# Substitutions in a minibinder against the RRP44 homolog A CSD2 domain

The target is the CSD2 domain of exosome complex exonuclease RRP44 homolog A from Arabidopsis thaliana.

Target sequence: ALFVSKDRRIPKIRINTRQLQNLLDMRIVVAVDSWDRQSRYPSGHYVRPIGKIGDKETETEVVLIEND

Starting binder sequence: HNPLAEALRRLRFAVDVSADGIPIVEANLSLRELRRLLRIVRRDARSFSRNQREWLRDLLRRYRARLSDPNRRRITREIIDVIEAVQ

This is the structural model for those sequences.
């Protein structure tokens, strides 16, 4: 059987799943930490919540953060 | 050392936590930030892996599709073009 995914090539960020406990169905801010050349996706971490997915206020909040 | 990862560390990404976890670039990047990214990509894109180039291209295509500002659209297109030109 052909198991080539029909998923679009969606860019993803690898996050420690422990950081995501209790965040299901939330929109969150993440930051990238590193990216090994062999890895398909960058590694990153949870920063803060934005809000629940589908909430009008959450969907309109856009934060541009210049970080050191 | 990974210059792409260093460039991305300055950015923040809005991500939906679900079974499909789709990263969405929700911020309107300033023109300064986009120009900085263009410089880095022009300088270093040949050193990115194919996975890194494809990831960045796909992210920027999704981001650009949501932009209305013509200057940000043009610069983002330029970044994509540089990535796509790498053999």
């Amino acid at each position: 059987a052909l198991f080539v995914s029909k998923d679009r090539r969606i860019p993803k960020i690898r996050i420690n799943t422990r950081q995501l406990q209790n965040l299901l169905d939330m929109r969150i801010v993440v930051a990238v930490d590193s990216w090994d050349r062999q890895s398909r996706y960058p590694s990153g971490h949870y920063v803060r919540p934005i809000g629940k997915i589908g909430d009008k206020e959450t969907e309109t909040e856009v934060v541009l953060i210049e970080n050191d | 050392h990974n210059p792409l990862a260093e460039a991305l560390r300055r950015l923040r990404f809005a991500v939906d936590v679900s079974a499909d976890g789709i990263p969405i670039v929700e911020a309107n990047l300033s023109l300064r930030e986009l120009r900085r990214l263009l410089r880095i990509v022009r300088r270093d894109a040949r050193s990115f892996s194919r996975n890194q180039r494809e990831w960045l291209r796909d992210l920027l295509r999704r981001y650009r599709a949501r932009l209305s500002d013509p200057n940000r659209r043009r610069i983002t297109r330029e970044i994509i073009d540089v990535i796509e030109a790498v053999q």

All structures and changes in binding described here are computed, and none has been checked by experiment.

## Round 1: E to L at position 26, S to W at position 49

On this prediction, the pair would leave binding about the same. Binder position 26 gives up its salt bridge to target R27, while position 49 trades a hydrogen bond to the backbone of target R37 for broader contact with target W35, D36 and R37. Gains and losses may cancel, and the starting design remains the parent sequence.

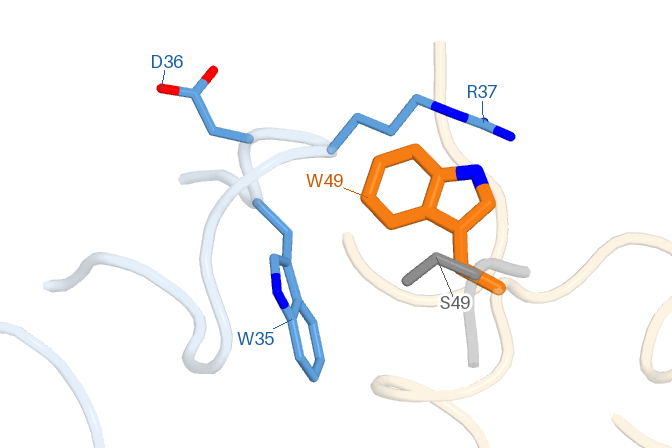
S to W at position 49, with the old side chain gray, the new one orange, and target W35, D36 and R37 blue. Here and below, any dashes link polar atoms that lie close in one sampled model; only those that persist from model to model count as bonds in the text.

## Round 2: E to G at position 26, N to R at position 28

This variant looks, in the model, like a slightly better binder than the parent sequence. Glycine also forfeits the salt bridge to target R27, which suggests that this interaction is dispensable. Binder R28 rests against target I65, whereas the shorter asparagine only grazes target V62 and L64. Both substitutions are carried forward, and neither can be credited alone.

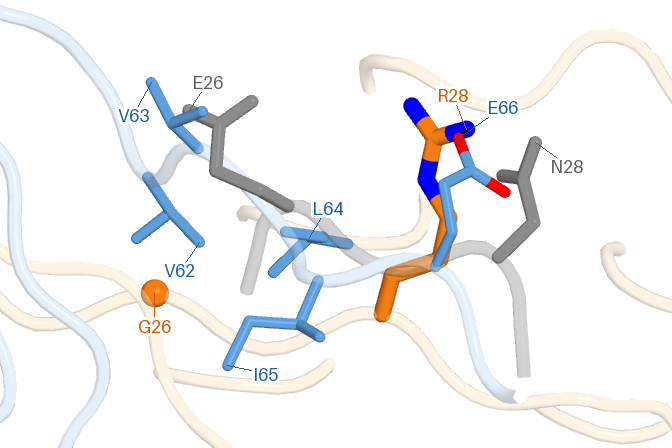
E to G at position 26 and N to R at position 28 beside target V62 to E66, with the old binder superimposed on the new pose.

## Round 3: F to V at position 13, G to F at position 26

With these substitutions, the binder is predicted to hold the target far more loosely. Binder F13 lies against target I13 and V32. Valine keeps the backbone hydrogen bond to target V30 but reaches neither of those side chains, and binder F26 merely brushes target E61. Lost hydrophobic contact is a plausible cause, although position 26 may contribute. The pair is discarded.

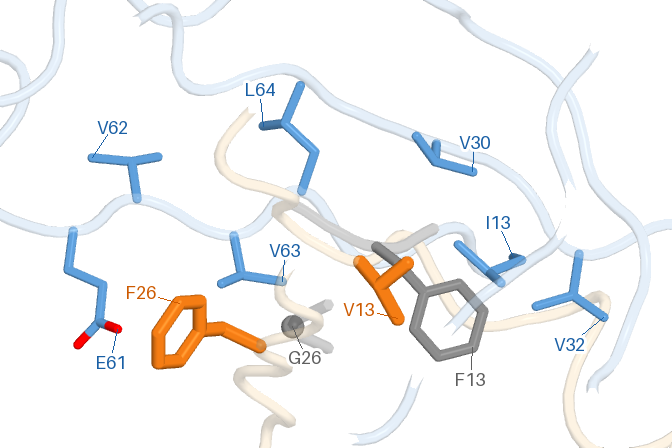
F to V at position 13 and G to F at position 26, with target I13, V30, V32 and E61.

## Round 4: R to I at position 28, Q to M at position 52

With the parent sequence as the baseline, the pair keeps computed affinity roughly level. Binder position 28 loses contact with target I65, while methionine, flexible and close to glutamine in size, preserves the contact with target W35 and also meets target R37. Neither is retained.

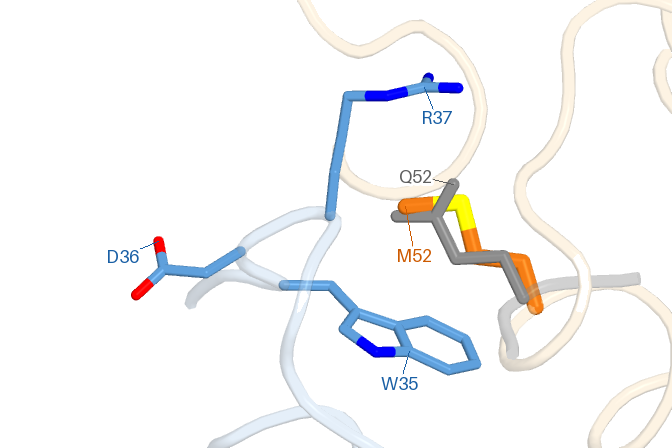
Q to M at position 52, with target W35, D36 and R37.

## Round 5: L to F at position 59

The variant is expected to bind slightly more avidly than the parent sequence. From the binder's third helix, both side chains contact target P11, but an aromatic face may suit the proline ring better. Elsewhere, binder A27 gains a backbone hydrogen bond to target E66. F59 joins the parent sequence.

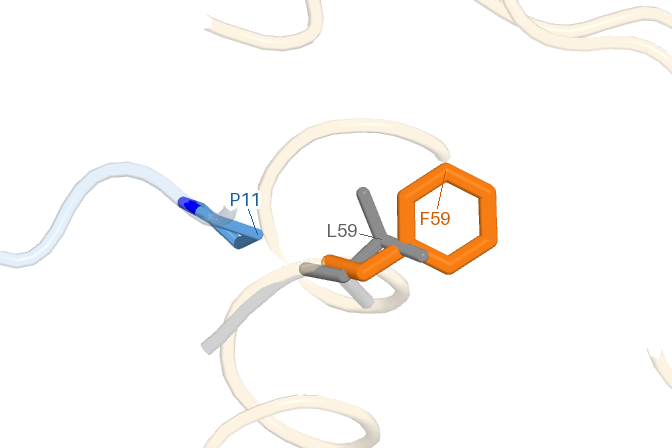
L to F at position 59, with target P11.

## Round 6: R to Y at position 9

This substitution seems neutral for predicted binding. In the binder's first helix, either residue forms a hydrogen bond to the backbone of target D33, and tyrosine also leans against that residue. A positive charge therefore appears unnecessary here. The parent sequence is unchanged.

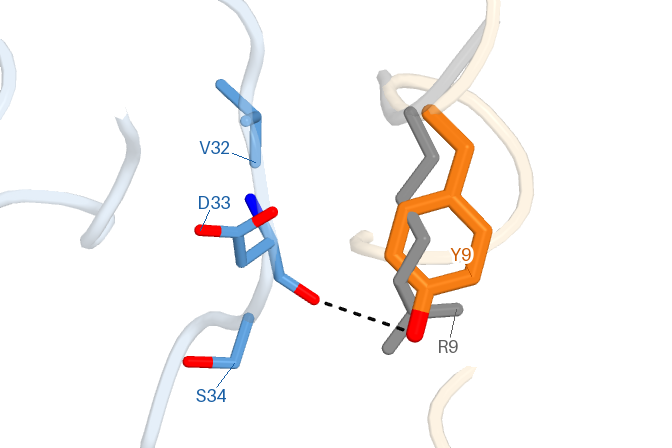
R to Y at position 9, with target V32, D33 and S34.

## Round 7: D to E at position 58, Y to N at position 63

As modelled, these substitutions would make little difference to binding. The longer binder E58 stays against target P11 and adds a salt bridge to target R9, while position 63 loses a marginal contact with target E66. The bridge brings no evident net benefit, perhaps because water competes for both charges. The pair is set aside.

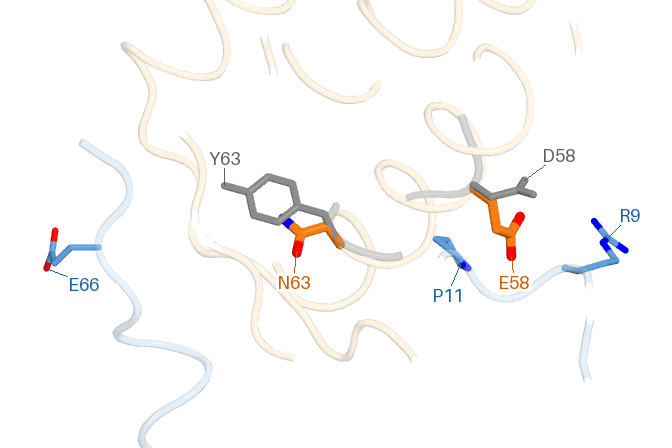
D to E at position 58 and Y to N at position 63, with target R9, P11 and E66.

## Round 8: Q to W at position 52

In the prediction, this variant looks like a far worse binder than the parent sequence. Binder Q52 sits against target W35 and R37, but the tryptophan variant cannot be placed reliably, so its contacts are unknown. Since methionine is tolerated in round 4, the rigid, bulky indole may simply not fit. Glutamine stays.

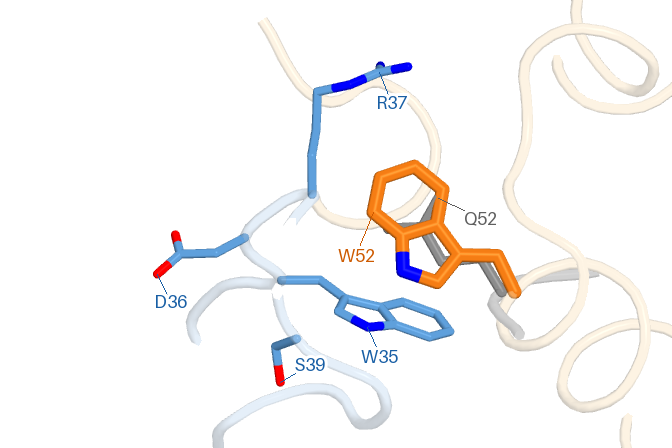
Q to W at position 52, with target W35, D36, R37 and S39.

## Round 9: A to V at position 5, R to N at position 28

With this pair, the binder is computed to grip the target more tightly. Binder V5 offers more nonpolar surface than alanine to the same partner, target S34. The restored binder N28 keeps arginine's contact with target I65 but not the salt bridge it makes with target D68 in the parent sequence. Elsewhere, binder N51 gains contacts with target Q38 and S39. These changes do not single out a cause, and both substitutions are carried forward.

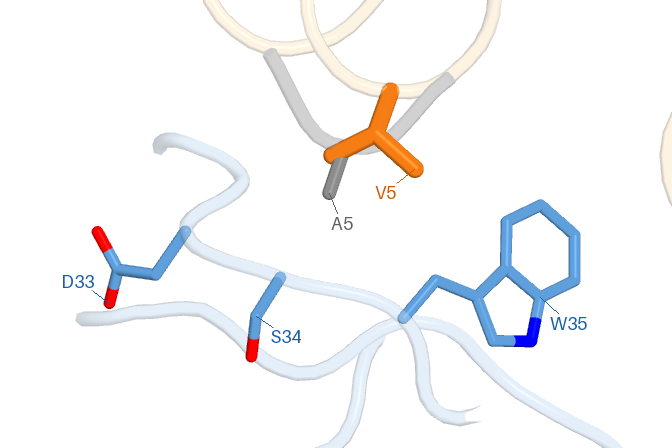
A to V at position 5, with target D33, S34 and W35.

## Round 10: L to F at position 8, I to M at position 22

Relative to the parent sequence, predicted affinity stays near baseline. Binder F8 meets target V32 and W35 just as leucine does, suggesting that the smaller residue already suffices. Binder M22 settles against target L20, which isoleucine only skims. Neither is adopted.

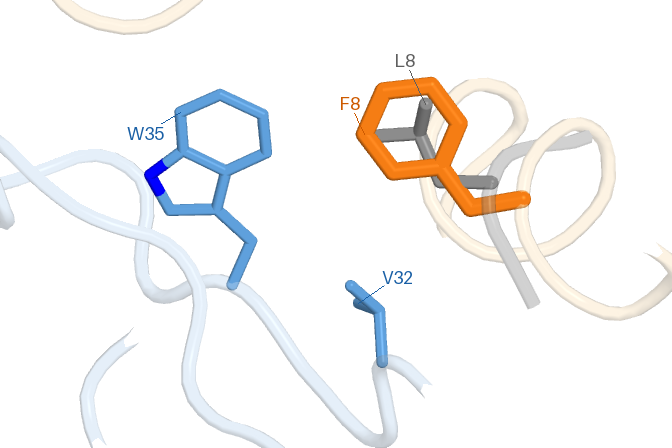
L to F at position 8, with target V32 and W35.

## Round 11: I to V at position 24

The variant is expected to bind about as well as the parent sequence. In this binder loop, valine retains contact with target P11, K12 and I13 and adds a backbone hydrogen bond to the proline. Isoleucine's extra carbon seems inessential, but the parent sequence stands.

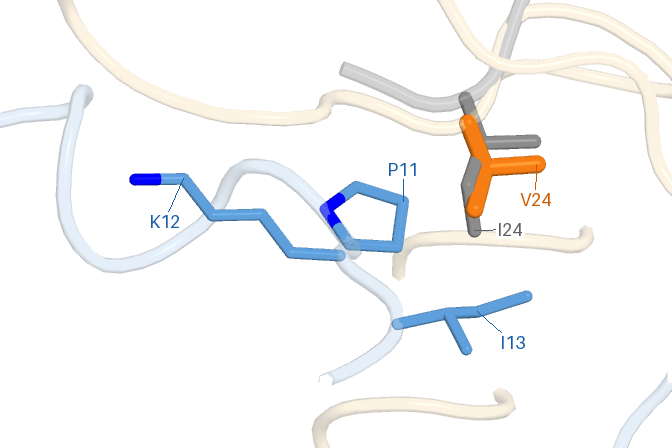
I to V at position 24, with target P11, K12 and I13.

## Round 12: A to I at position 14, E to D at position 54

These substitutions seem to help modelled binding. On the binder's first strand, A14 contacts only target R27, whereas isoleucine extends to target I50, V62, I65 and E66 as well. Neither acid at binder position 54 touches the target consistently. Filling a largely hydrophobic patch is thus the likelier explanation, though no variant isolates it. Both enter the parent sequence.

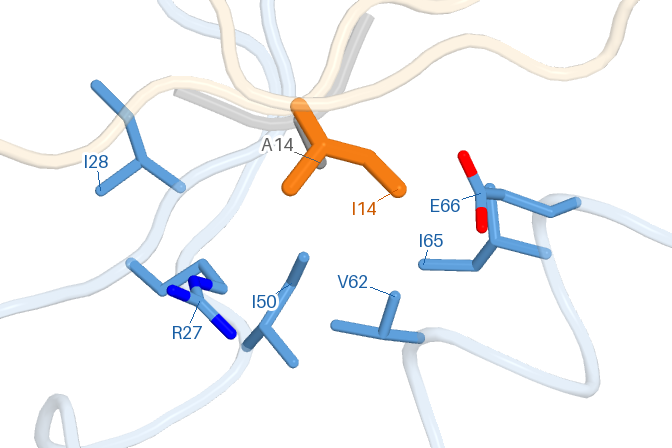
A to I at position 14, with target R27, I50, V62, I65 and E66.

## Round 13: I to R at position 24, N to W at position 51

By this computation, the pair would leave binding essentially unchanged. Binder position 24 abandons target P11, K12 and I13 for a salt bridge with target E66, possibly offset by repulsion from target R27 nearby. Binder W51 still contacts target S39 and R40 but loses asparagine's hydrogen bond to the backbone of target Q38. The pair is not kept.

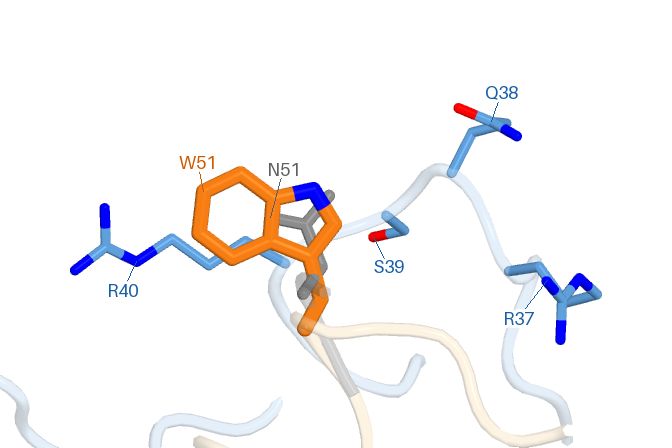
N to W at position 51, with target R37, Q38, S39 and R40.

## Round 14: I to R at position 14, V to N at position 17

The modelled variant looks like a worse binder than the parent sequence. Of isoleucine's partners, binder R14 keeps only target I50. Binder N17 preserves backbone pairing with target D25 and M26, meets target L20 and hydrogen-bonds to the backbone of target L23, but loses valine's nonpolar contact with target L23 and I28. Both substitutions put polar groups in hydrophobic surroundings, so either could be responsible. Both are discarded.

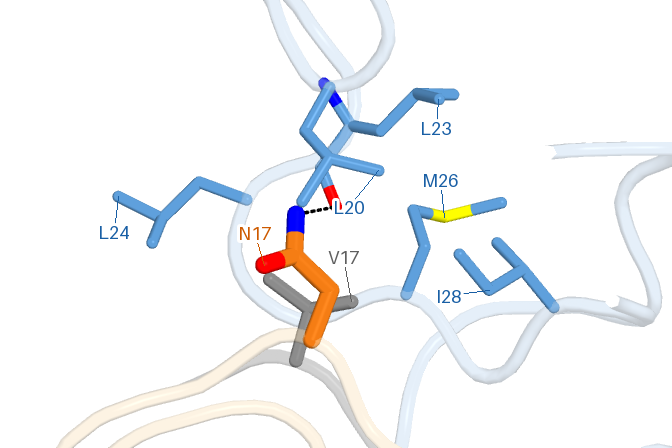
V to N at position 17, with target L20, L23, L24, M26 and I28.

## The final design and what the target favors

The best design overall is that of round 12, predicted to bind far better than the start. It differs by binder V5, I14, G26, D54 and F59, with position 28 back at asparagine.

Final binder sequence: HNPLVEALRRLRFIVDVSADGIPIVGANLSLRELRRLLRIVRRDARSFSRNQRDWLRDFLRRYRARLSDPNRRRITREIIDVIEAVQ

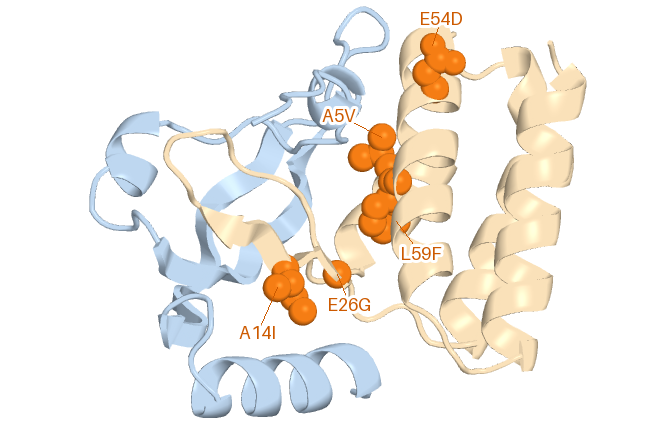
The final complex, with the target pale blue, the binder pale orange, and side chains that differ from the start as orange spheres.

The predictions favor a binder strand that pairs with the target backbone between D25 and V30 and carries hydrophobic side chains. These are an aromatic ring at position 13 for target I13 and V32, a branched aliphatic group at 14 for target I50, V62 and I65, and valines at 15 and 17 around target I28.

On the binder's helices, they favor nonpolar residues at positions 5 and 8 near target V32 to W35, phenylalanine at 59 against target P11, and a moderately sized, flexible side chain at 52. Binder W55 spans target P11, W35, Y41 and P42, but is never varied.

The predictions disfavor tryptophan at binder position 52 and, on the evidence of paired substitutions, a smaller residue at 13 or polar residues at 14 and 17. Added salt bridges bring no consistent advantage, so well-fitted nonpolar contact appears the more dependable route to higher predicted affinity.